The target is bacillithiol system redox-active protein YtxJ, from Bacillales.

Target sequence: MVNRISTIQQFDELLSSNEKFIFLKHSTTCPISHAAYTEFLAFDSAYENIPLYYLQVQDDRELSNYIADKTSIKHESPQLFIFENGKAVFNTSHFSIKKDSIENAFLNK

Starting minibinder sequence: SREEFERYKRLYLELVKEIAKLNKEIQKLKPKSEELKKEVEDIKTATAYLVGADIDWSKVALEDMKEFYEQPLEAVRMQKNLLEKLKNQ

The predicted pose of the binder on its target:
Amino acid sequence: MVNRISTIQQFDELLSSNEKFIFLKHSTTCPISHAAYTEFLAFDSAYENIPLYYLQVQDDRELSNYIADKTSIKHESPQLFIFENGKAVFNTSHFSIKKDSIENAFLNK
Amino acid sequence: SREEFERYKRLYLELVKEIAKLNKEIQKLKPKSEELKKEVEDIKTATAYLVGADIDWSKVALEDMKEFYEQPLEAVRMQKNLLEKLKNQ
């Protein structure tokens, strides 16, 4: 199930209530982000019990900037994170966002 | 400004042309390893998305153009690195 997170409050609640989760910065205007989103949805289809979360960079700019500030990780779009215990433990972007990469990072940890 | 936006747009489109050119060079070389095969396939897929895109530029804000430009720039860097690996395999 794919869940949109639009506000800093929603994101902070997600960090505090979830031990480990996958989060995507998605851009609807960029072809590379479309390719990454397709991989993201392929992961969701293969692992229906693992909830996925995303923002839309253009609409959710404040949250997007907050995440970059909070993690000290340079903003990129598309950009995929795995958060564990309130910290970014994996980050990849652009063409590196693949179903297999998500599987390896999330399931093999 | 609008002039600044149009400059980034031109640079973006110029990079997409370079991506198409570099992909043609990459596809002429046969990868000898499974790792290189995967890199070549990944670049082919990324090229198809970038070259085939029908971008609605009216929906791209100026503040996003720097970010937007970096994507094809990264693709060119990846292609040049892969081409070097293929020539030296």

All structures and outcomes here are computed predictions, and none has been measured.

## Mutant 1

Q: Does the F68M/Q71I mutant show enhanced predicted affinity over the starting baseline?

A: No, comparable, so neither mutation is kept. On binder helix 3, Met68 keeps the contact Phe68 makes with target Thr29 but loses Cys30. Ile71 gives up glutamine's hydrogen bond to the target's Ser77 backbone and adds packing against His94 and Phe95. The gains and losses may cancel.

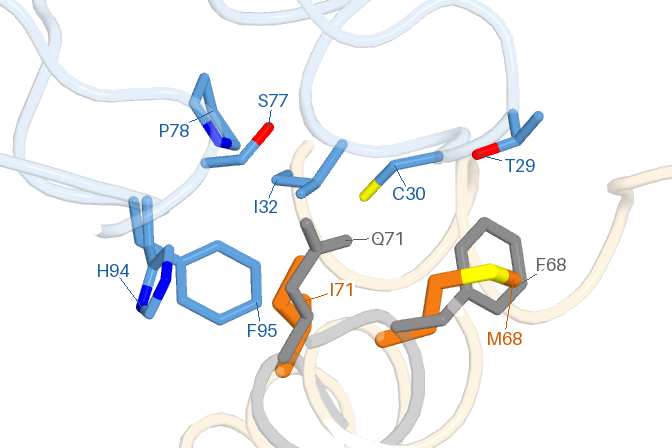
F68M and Q71I near target Thr29, Ile32, His94 and Phe95, with old side chains gray, new ones orange and target residues blue. Only one of the repeated predictions is pictured each time, with dashes for its possible hydrogen bonds; the description keeps to bonds found in a majority of the models.

## Mutant 2

Q: What does K59L do to the modelled strength of the complex?

A: Nothing notable, and the baseline stays. Lys59, in a binder loop, only grazes target Thr29, and leucine finds no lasting contact, so there seems to be little at stake in this side chain.

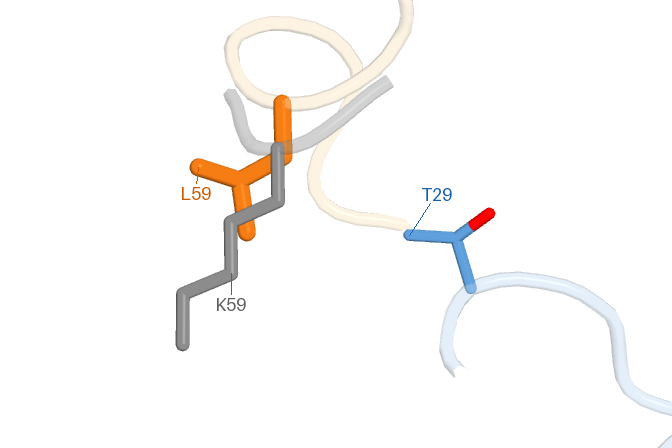
K59L beside target Thr29.

## Mutant 3

Q: Is F68H predicted to be better, worse or a tie?

A: A tie, so Phe68 stays. The binder's phenyl ring rests against target Thr29 and Cys30, whereas histidine hydrogen-bonds to the backbone and side chain of Thr29. In this setting, polar contacts appear to be an even trade for nonpolar ones.

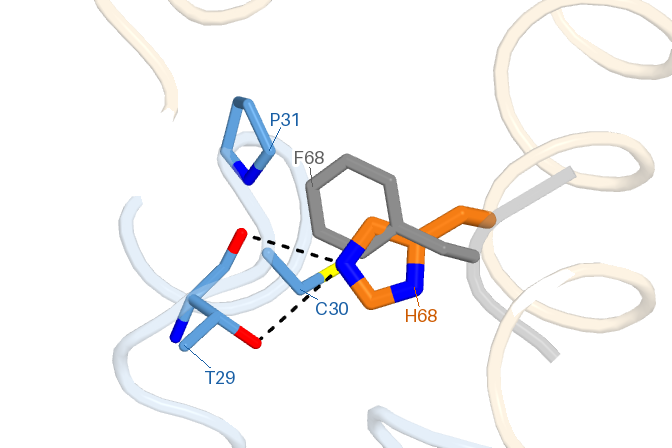
F68H with target Thr29, Cys30 and Pro31.

## Mutant 4

Q: Does D64S enhance predicted affinity over the baseline?

A: No, it diminishes it and is dropped. Asp64 on binder helix 3 forms a salt bridge with target Arg61, which a short, neutral serine cannot do. That loss is a plausible cause, but the mutant cannot be placed reliably on the target, leaving its contacts unknown.

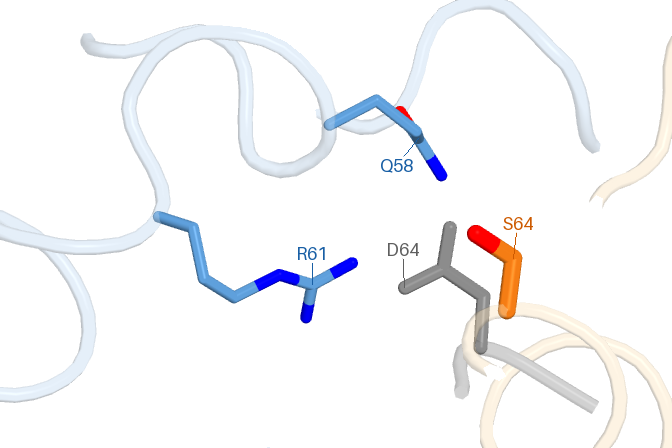
D64S with target Gln58 and Arg61.

## Mutant 5

Q: What do Q71I and A75L do to the computed strength of the complex?

A: They strengthen it greatly, and this mutant becomes the baseline. On binder helix 3, Ile71 lies against target Ile32, His94 and Phe95, giving up glutamine's contacts with Cys30 and the Ser77 backbone. One turn along, Leu75 meets target Phe95 with a larger side chain than alanine.

Fuller burial of this hydrophobic patch probably outweighs the lost hydrogen bonds, which include one from binder Glu67 to target His75. The earlier tie for Q71I with F68M hints that Leu75 matters, but neither mutation is tested alone.

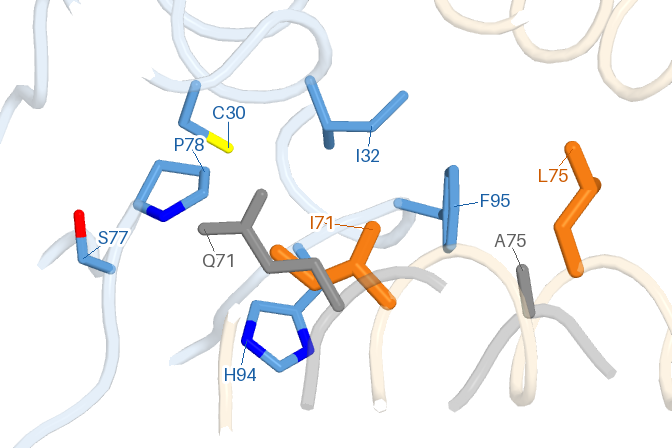
Q71I and A75L with target Ile32, Ser77, His94 and Phe95.

## Mutant 6

Q: Which tag fits the prediction for Y12L/L75F: better, worse or tie?

A: Worse, by a wide margin, and both are discarded. Tyr12 on binder helix 1 brushes target Pro31, while Leu12 has no stable contact. Binder Phe75 still meets target Phe95, and Leu50 shifts from target Pro31 to Phe95. The rigid ring may crowd the patch, or losing tyrosine may disturb the binder's fold.

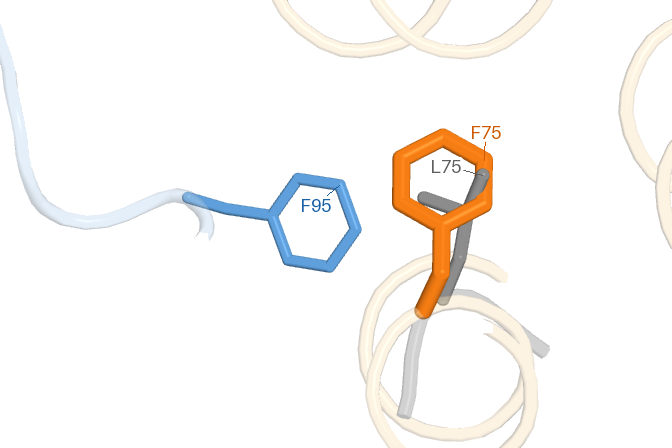
L75F beside target Phe95.

## Mutant 7

Q: Does the D64E mutant show enhanced modelled affinity over the baseline?

A: No, diminished, so Asp64 remains. Glutamate keeps the hydrogen bond to target Gln58 and adds one to Thr29, but both it and binder Glu63 lack the baseline's salt bridges to target Arg61. Together with D64S, this suggests that the site needs aspartate's length as well as its charge.

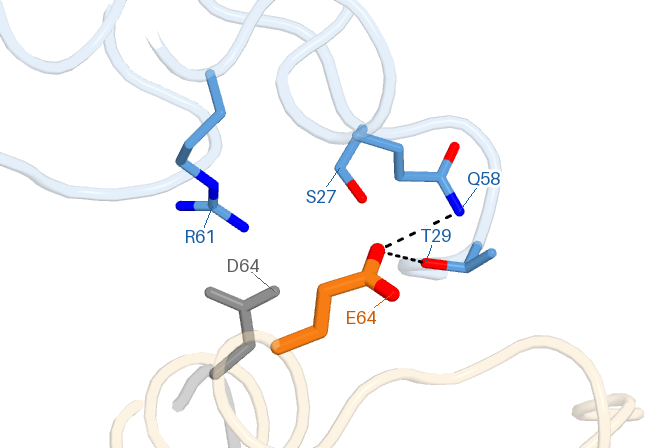
D64E among target Thr29, Gln58 and Arg61.

## Mutant 8

Q: What does L50F do to the predicted strength of the complex?

A: Nothing notable, and Leu50 stays. On binder helix 2, either side chain covers target Pro31 and Ile32, and phenylalanine also reaches Phe95. Leucine may already supply as much nonpolar surface as is useful here.

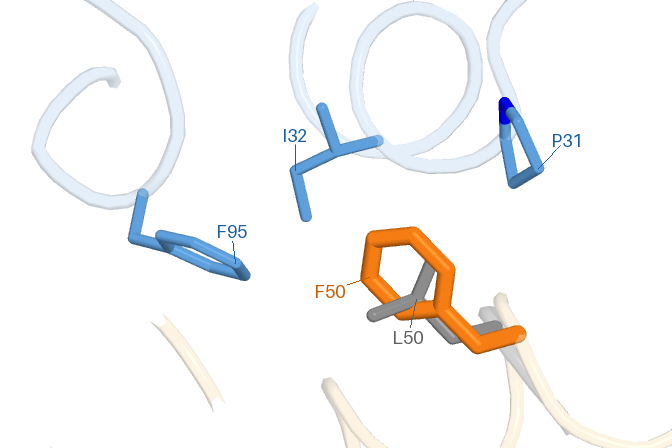
L50F with target Pro31, Ile32 and Phe95.

## Mutant 9

Q: Does Y49Q/E67Q come out better, worse or tied in the prediction?

A: Tied, leaving the baseline unchanged. On binder helix 2, Gln49 touches target Ile32 where Tyr49 touches Ala35. On helix 3, Gln67 preserves glutamate's hydrogen bonds to the target's Ser77 backbone and His94, suggesting that hydrogen bonding matters more than charge at this position.

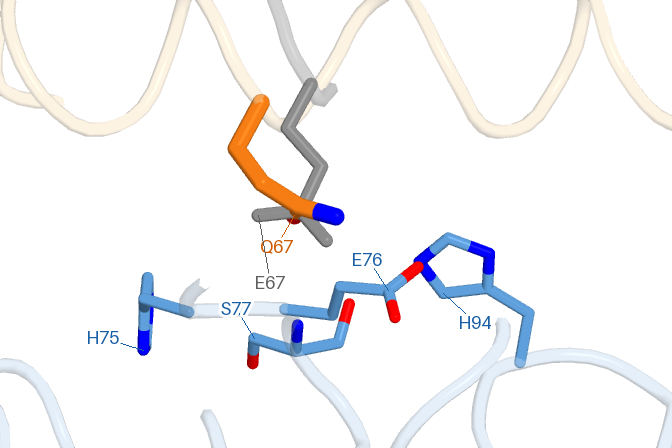
E67Q with target His75, Glu76, Ser77 and His94.

## Mutant 10

Q: Is E63D/M78A expected to show enhanced affinity over the baseline?

A: No, sharply diminished, and it is set aside. Both mutations shorten side chains on binder helix 3. Asp63 loses glutamate's salt bridge to target Arg61, and Ala78 loses methionine's packing against target Phe95. Each seems too short to reach its partner, though their shares of the loss cannot be separated.

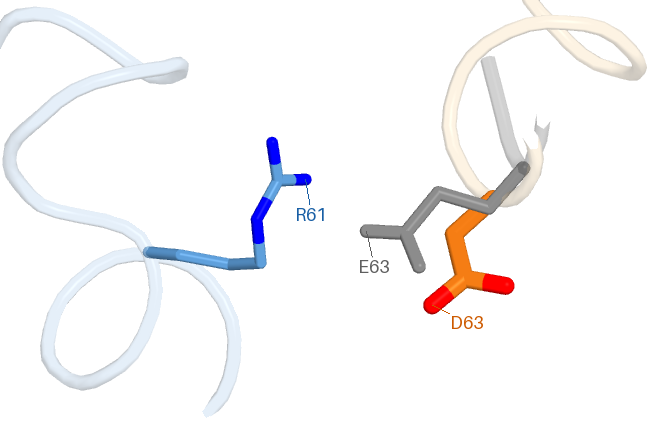
E63D beside target Arg61.

## Mutant 11

Q: What do E67Q and E74S do to the modelled strength of the complex?

A: They weaken it greatly, so neither is kept. Glu74 on binder helix 3 hydrogen-bonds to target His94 and leans on Phe95, while serine hardly reaches either. Binder Gln67 now bonds to the target's His75 backbone instead of Ser77 and His94. Since E67Q is tolerated alongside Y49Q, suspicion falls on E74S or on the combination.

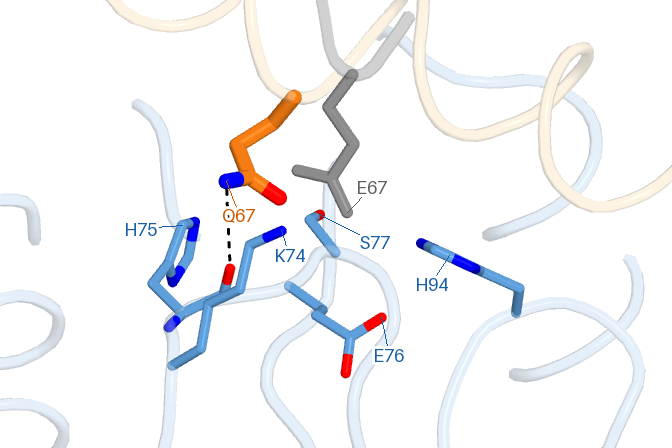
E67Q near target Lys74, His75, Ser77 and His94.

## Mutant 12

Q: On the baseline carrying Ile71 and Leu75, is F68H predicted to be better, worse or a tie?

A: Better, and His68 joins the baseline. It retains phenylalanine's packing against target Thr29 and Cys30, loses Pro31, and adds a hydrogen bond to the Thr29 backbone. In the starting design, the same mutation hydrogen-bonds without that packing and only ties. Doing both may explain the gain, and a mutation's value evidently can depend on its neighbors.

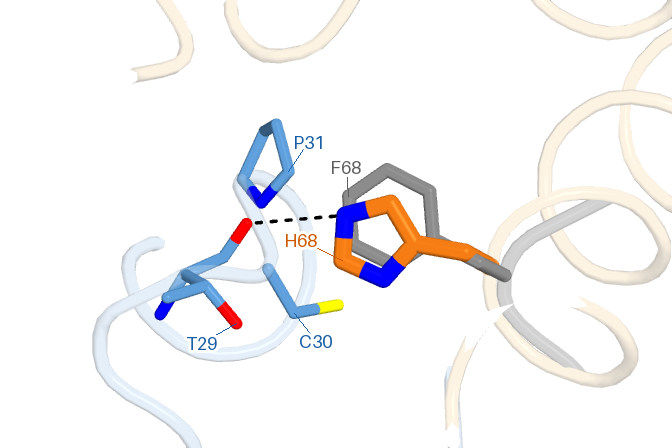
F68H alongside target Thr29, Cys30 and Pro31.

## Mutant 13

Q: Does E74K/M78F show enhanced computed affinity over the baseline?

A: No, greatly diminished, and the baseline holds. Binder Lys74 still hydrogen-bonds to target His94, and both new side chains touch target Phe95, as the old ones do. Binder Tyr49 loses a hydrogen bond to target Thr38, but other bonds form, and the contacts do not clearly explain so large a drop.

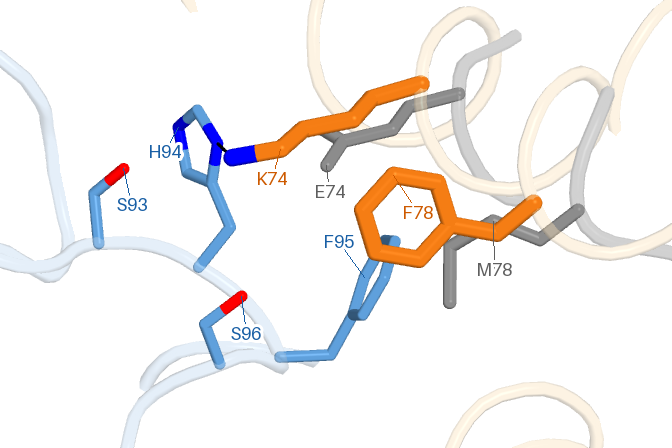
E74K and M78F near target His94 and Phe95.

## Mutant 14

Q: What does A61L do to the expected strength of the complex?

A: It weakens it, so Ala61 stays. This binder loop residue skims target Gln58 and Arg61, and leucine only skims Arg61. Nearby, the binder's Lys59 backbone loses its hydrogen bond to Gln58, and binder Glu63 stops packing against Arg61. The added bulk may unsettle the loop.

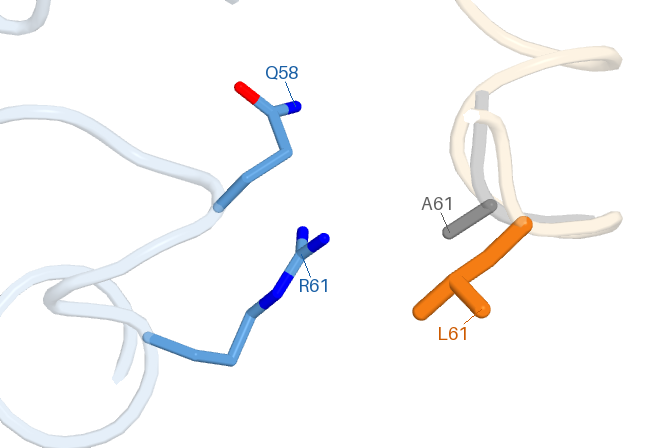
A61L with target Gln58 and Arg61.

## Mutant 15

Q: Which tag fits the prediction for Y12V/M78L: better, worse or tie?

A: Far worse, and both are dropped. In the baseline, binder Tyr12 lightly touches target Pro31 and binder Met78 rests on target Phe95. The mutant has no dependable bound arrangement to compare. Branched leucine may fit less well than flexible methionine, or valine may support helix 1 poorly.

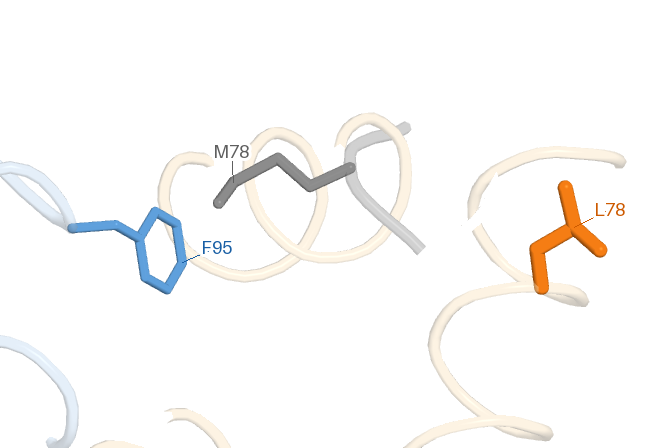
M78L beside target Phe95, with the mutant overlaid on the baseline's pose.

## Mutant 16

Q: Does A46Y show enhanced predicted affinity over the baseline?

A: Yes, enhanced, and Tyr46 is carried forward. Ala46 on binder helix 2 touches only target Phe95. Tyrosine spans target Ile32, Ala35 and Phe95 and hydrogen-bonds to the Phe95 backbone. Its ring probably fills spare room over the hydrophobic patch while its hydroxyl finds a polar partner. The gain comes even though binder His68 loses its contacts with target Thr29.

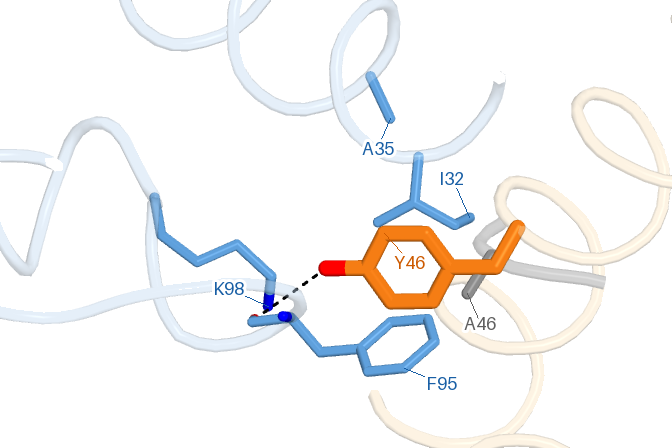
A46Y with target Ile32, Ala35, Phe95 and Lys98.

## Mutant 17

Q: What do A61E and L75R do to the predicted strength of the complex?

A: They weaken it severely and are discarded. Binder Glu61 gains a salt bridge to target Arg61. Binder Arg75 still touches target Phe95 but brings a charge where leucine is nonpolar, and binder Tyr46 loses its bond to the Phe95 backbone. The cost of burying that charge may exceed the value of the new bridge, though neither mutation is isolated.

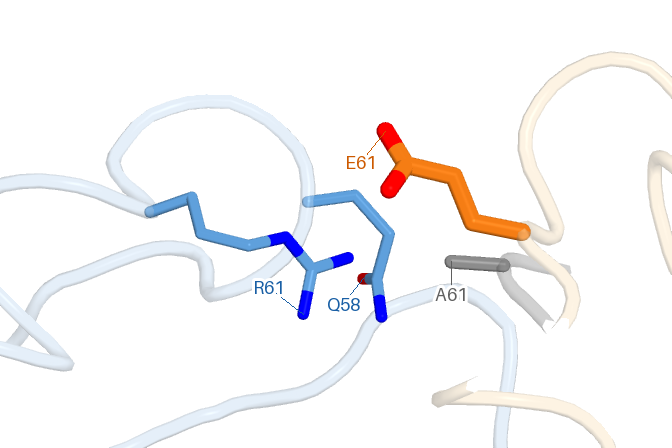
A61E with target Gln58 and Arg61.

## Mutant 18

Q: Is L50I computed to be better, worse or a tie?

A: A tie, so Leu50 remains. Isoleucine keeps the contact with target Ile32 and gives up Pro31. As with L50F, this binder position seems to accept hydrophobic side chains of different shapes.

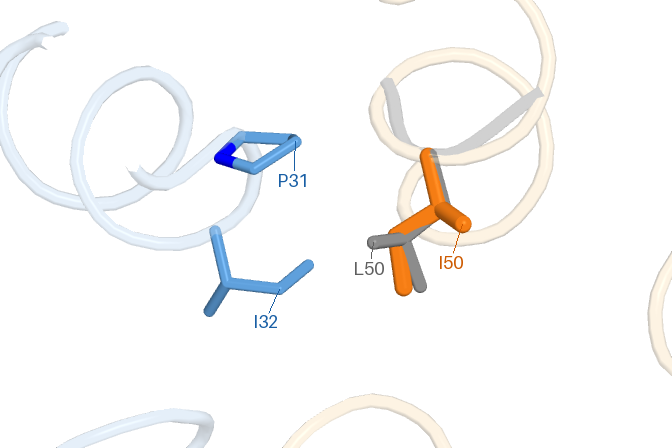
L50I beside target Pro31 and Ile32.

## Mutant 19

Q: Does Y46V/E74F show enhanced modelled affinity over the baseline?

A: No, greatly diminished, and neither is kept. Valine lacks the reach and hydroxyl with which binder Tyr46 engages target Ile32, Ala35 and Phe95. Binder Phe74 puts a bulky ring in place of a glutamate lying against Phe95. Either could be costly, but the mutant's placement is too uncertain to tell.

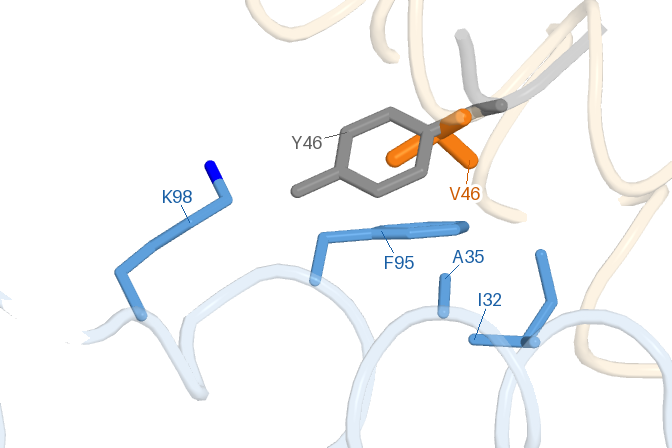
Y46V with target Ile32, Ala35, Phe95 and Lys98.

## What the predictions favor

The best design carries A46Y, F68H, Q71I and A75L. It is predicted to bind far better than the start, with a confidently modelled interface.

Final sequence: SREEFERYKRLYLELVKEIAKLNKEIQKLKPKSEELKKEVEDIKTYTAYLVGADIDWSKVALEDMKEHYEIPLELVRMQKNLLEKLKNQ

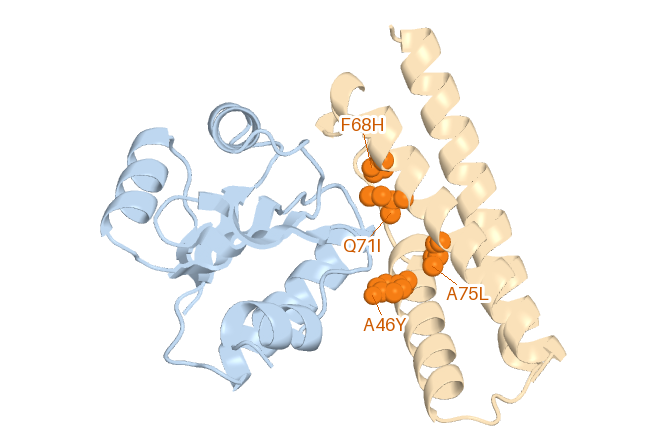
The whole final complex, with the target pale blue, the binder pale orange and side chains that differ from the start as orange spheres.

The predictions favor close hydrophobic cover over target Ile32 and Phe95. Binder Ile71, Leu75 and Met78 supply it from helix 3, and Tyr46 adds a ring and a hydrogen bond from helix 2. Binder position 50 accepts leucine, isoleucine or phenylalanine.

Around that patch, they favor polar side chains with suitable reach. Binder Glu63 and Asp64 pair with target Arg61, and position 67 hydrogen-bonds to target Ser77 and His94. Binder Asp42 pairs with target Lys98, although no mutant tests it. Histidine at binder position 68 helps once Ile71 and Leu75 are present, but its contacts do not persist in the final model.

The predictions argue against serine or glutamate at binder position 64 and leucine at 61. They also disfavor phenylalanine or arginine at 75 and the replacements tried for binder Tyr12, Glu74 and Met78, though these warnings all rest on paired mutations.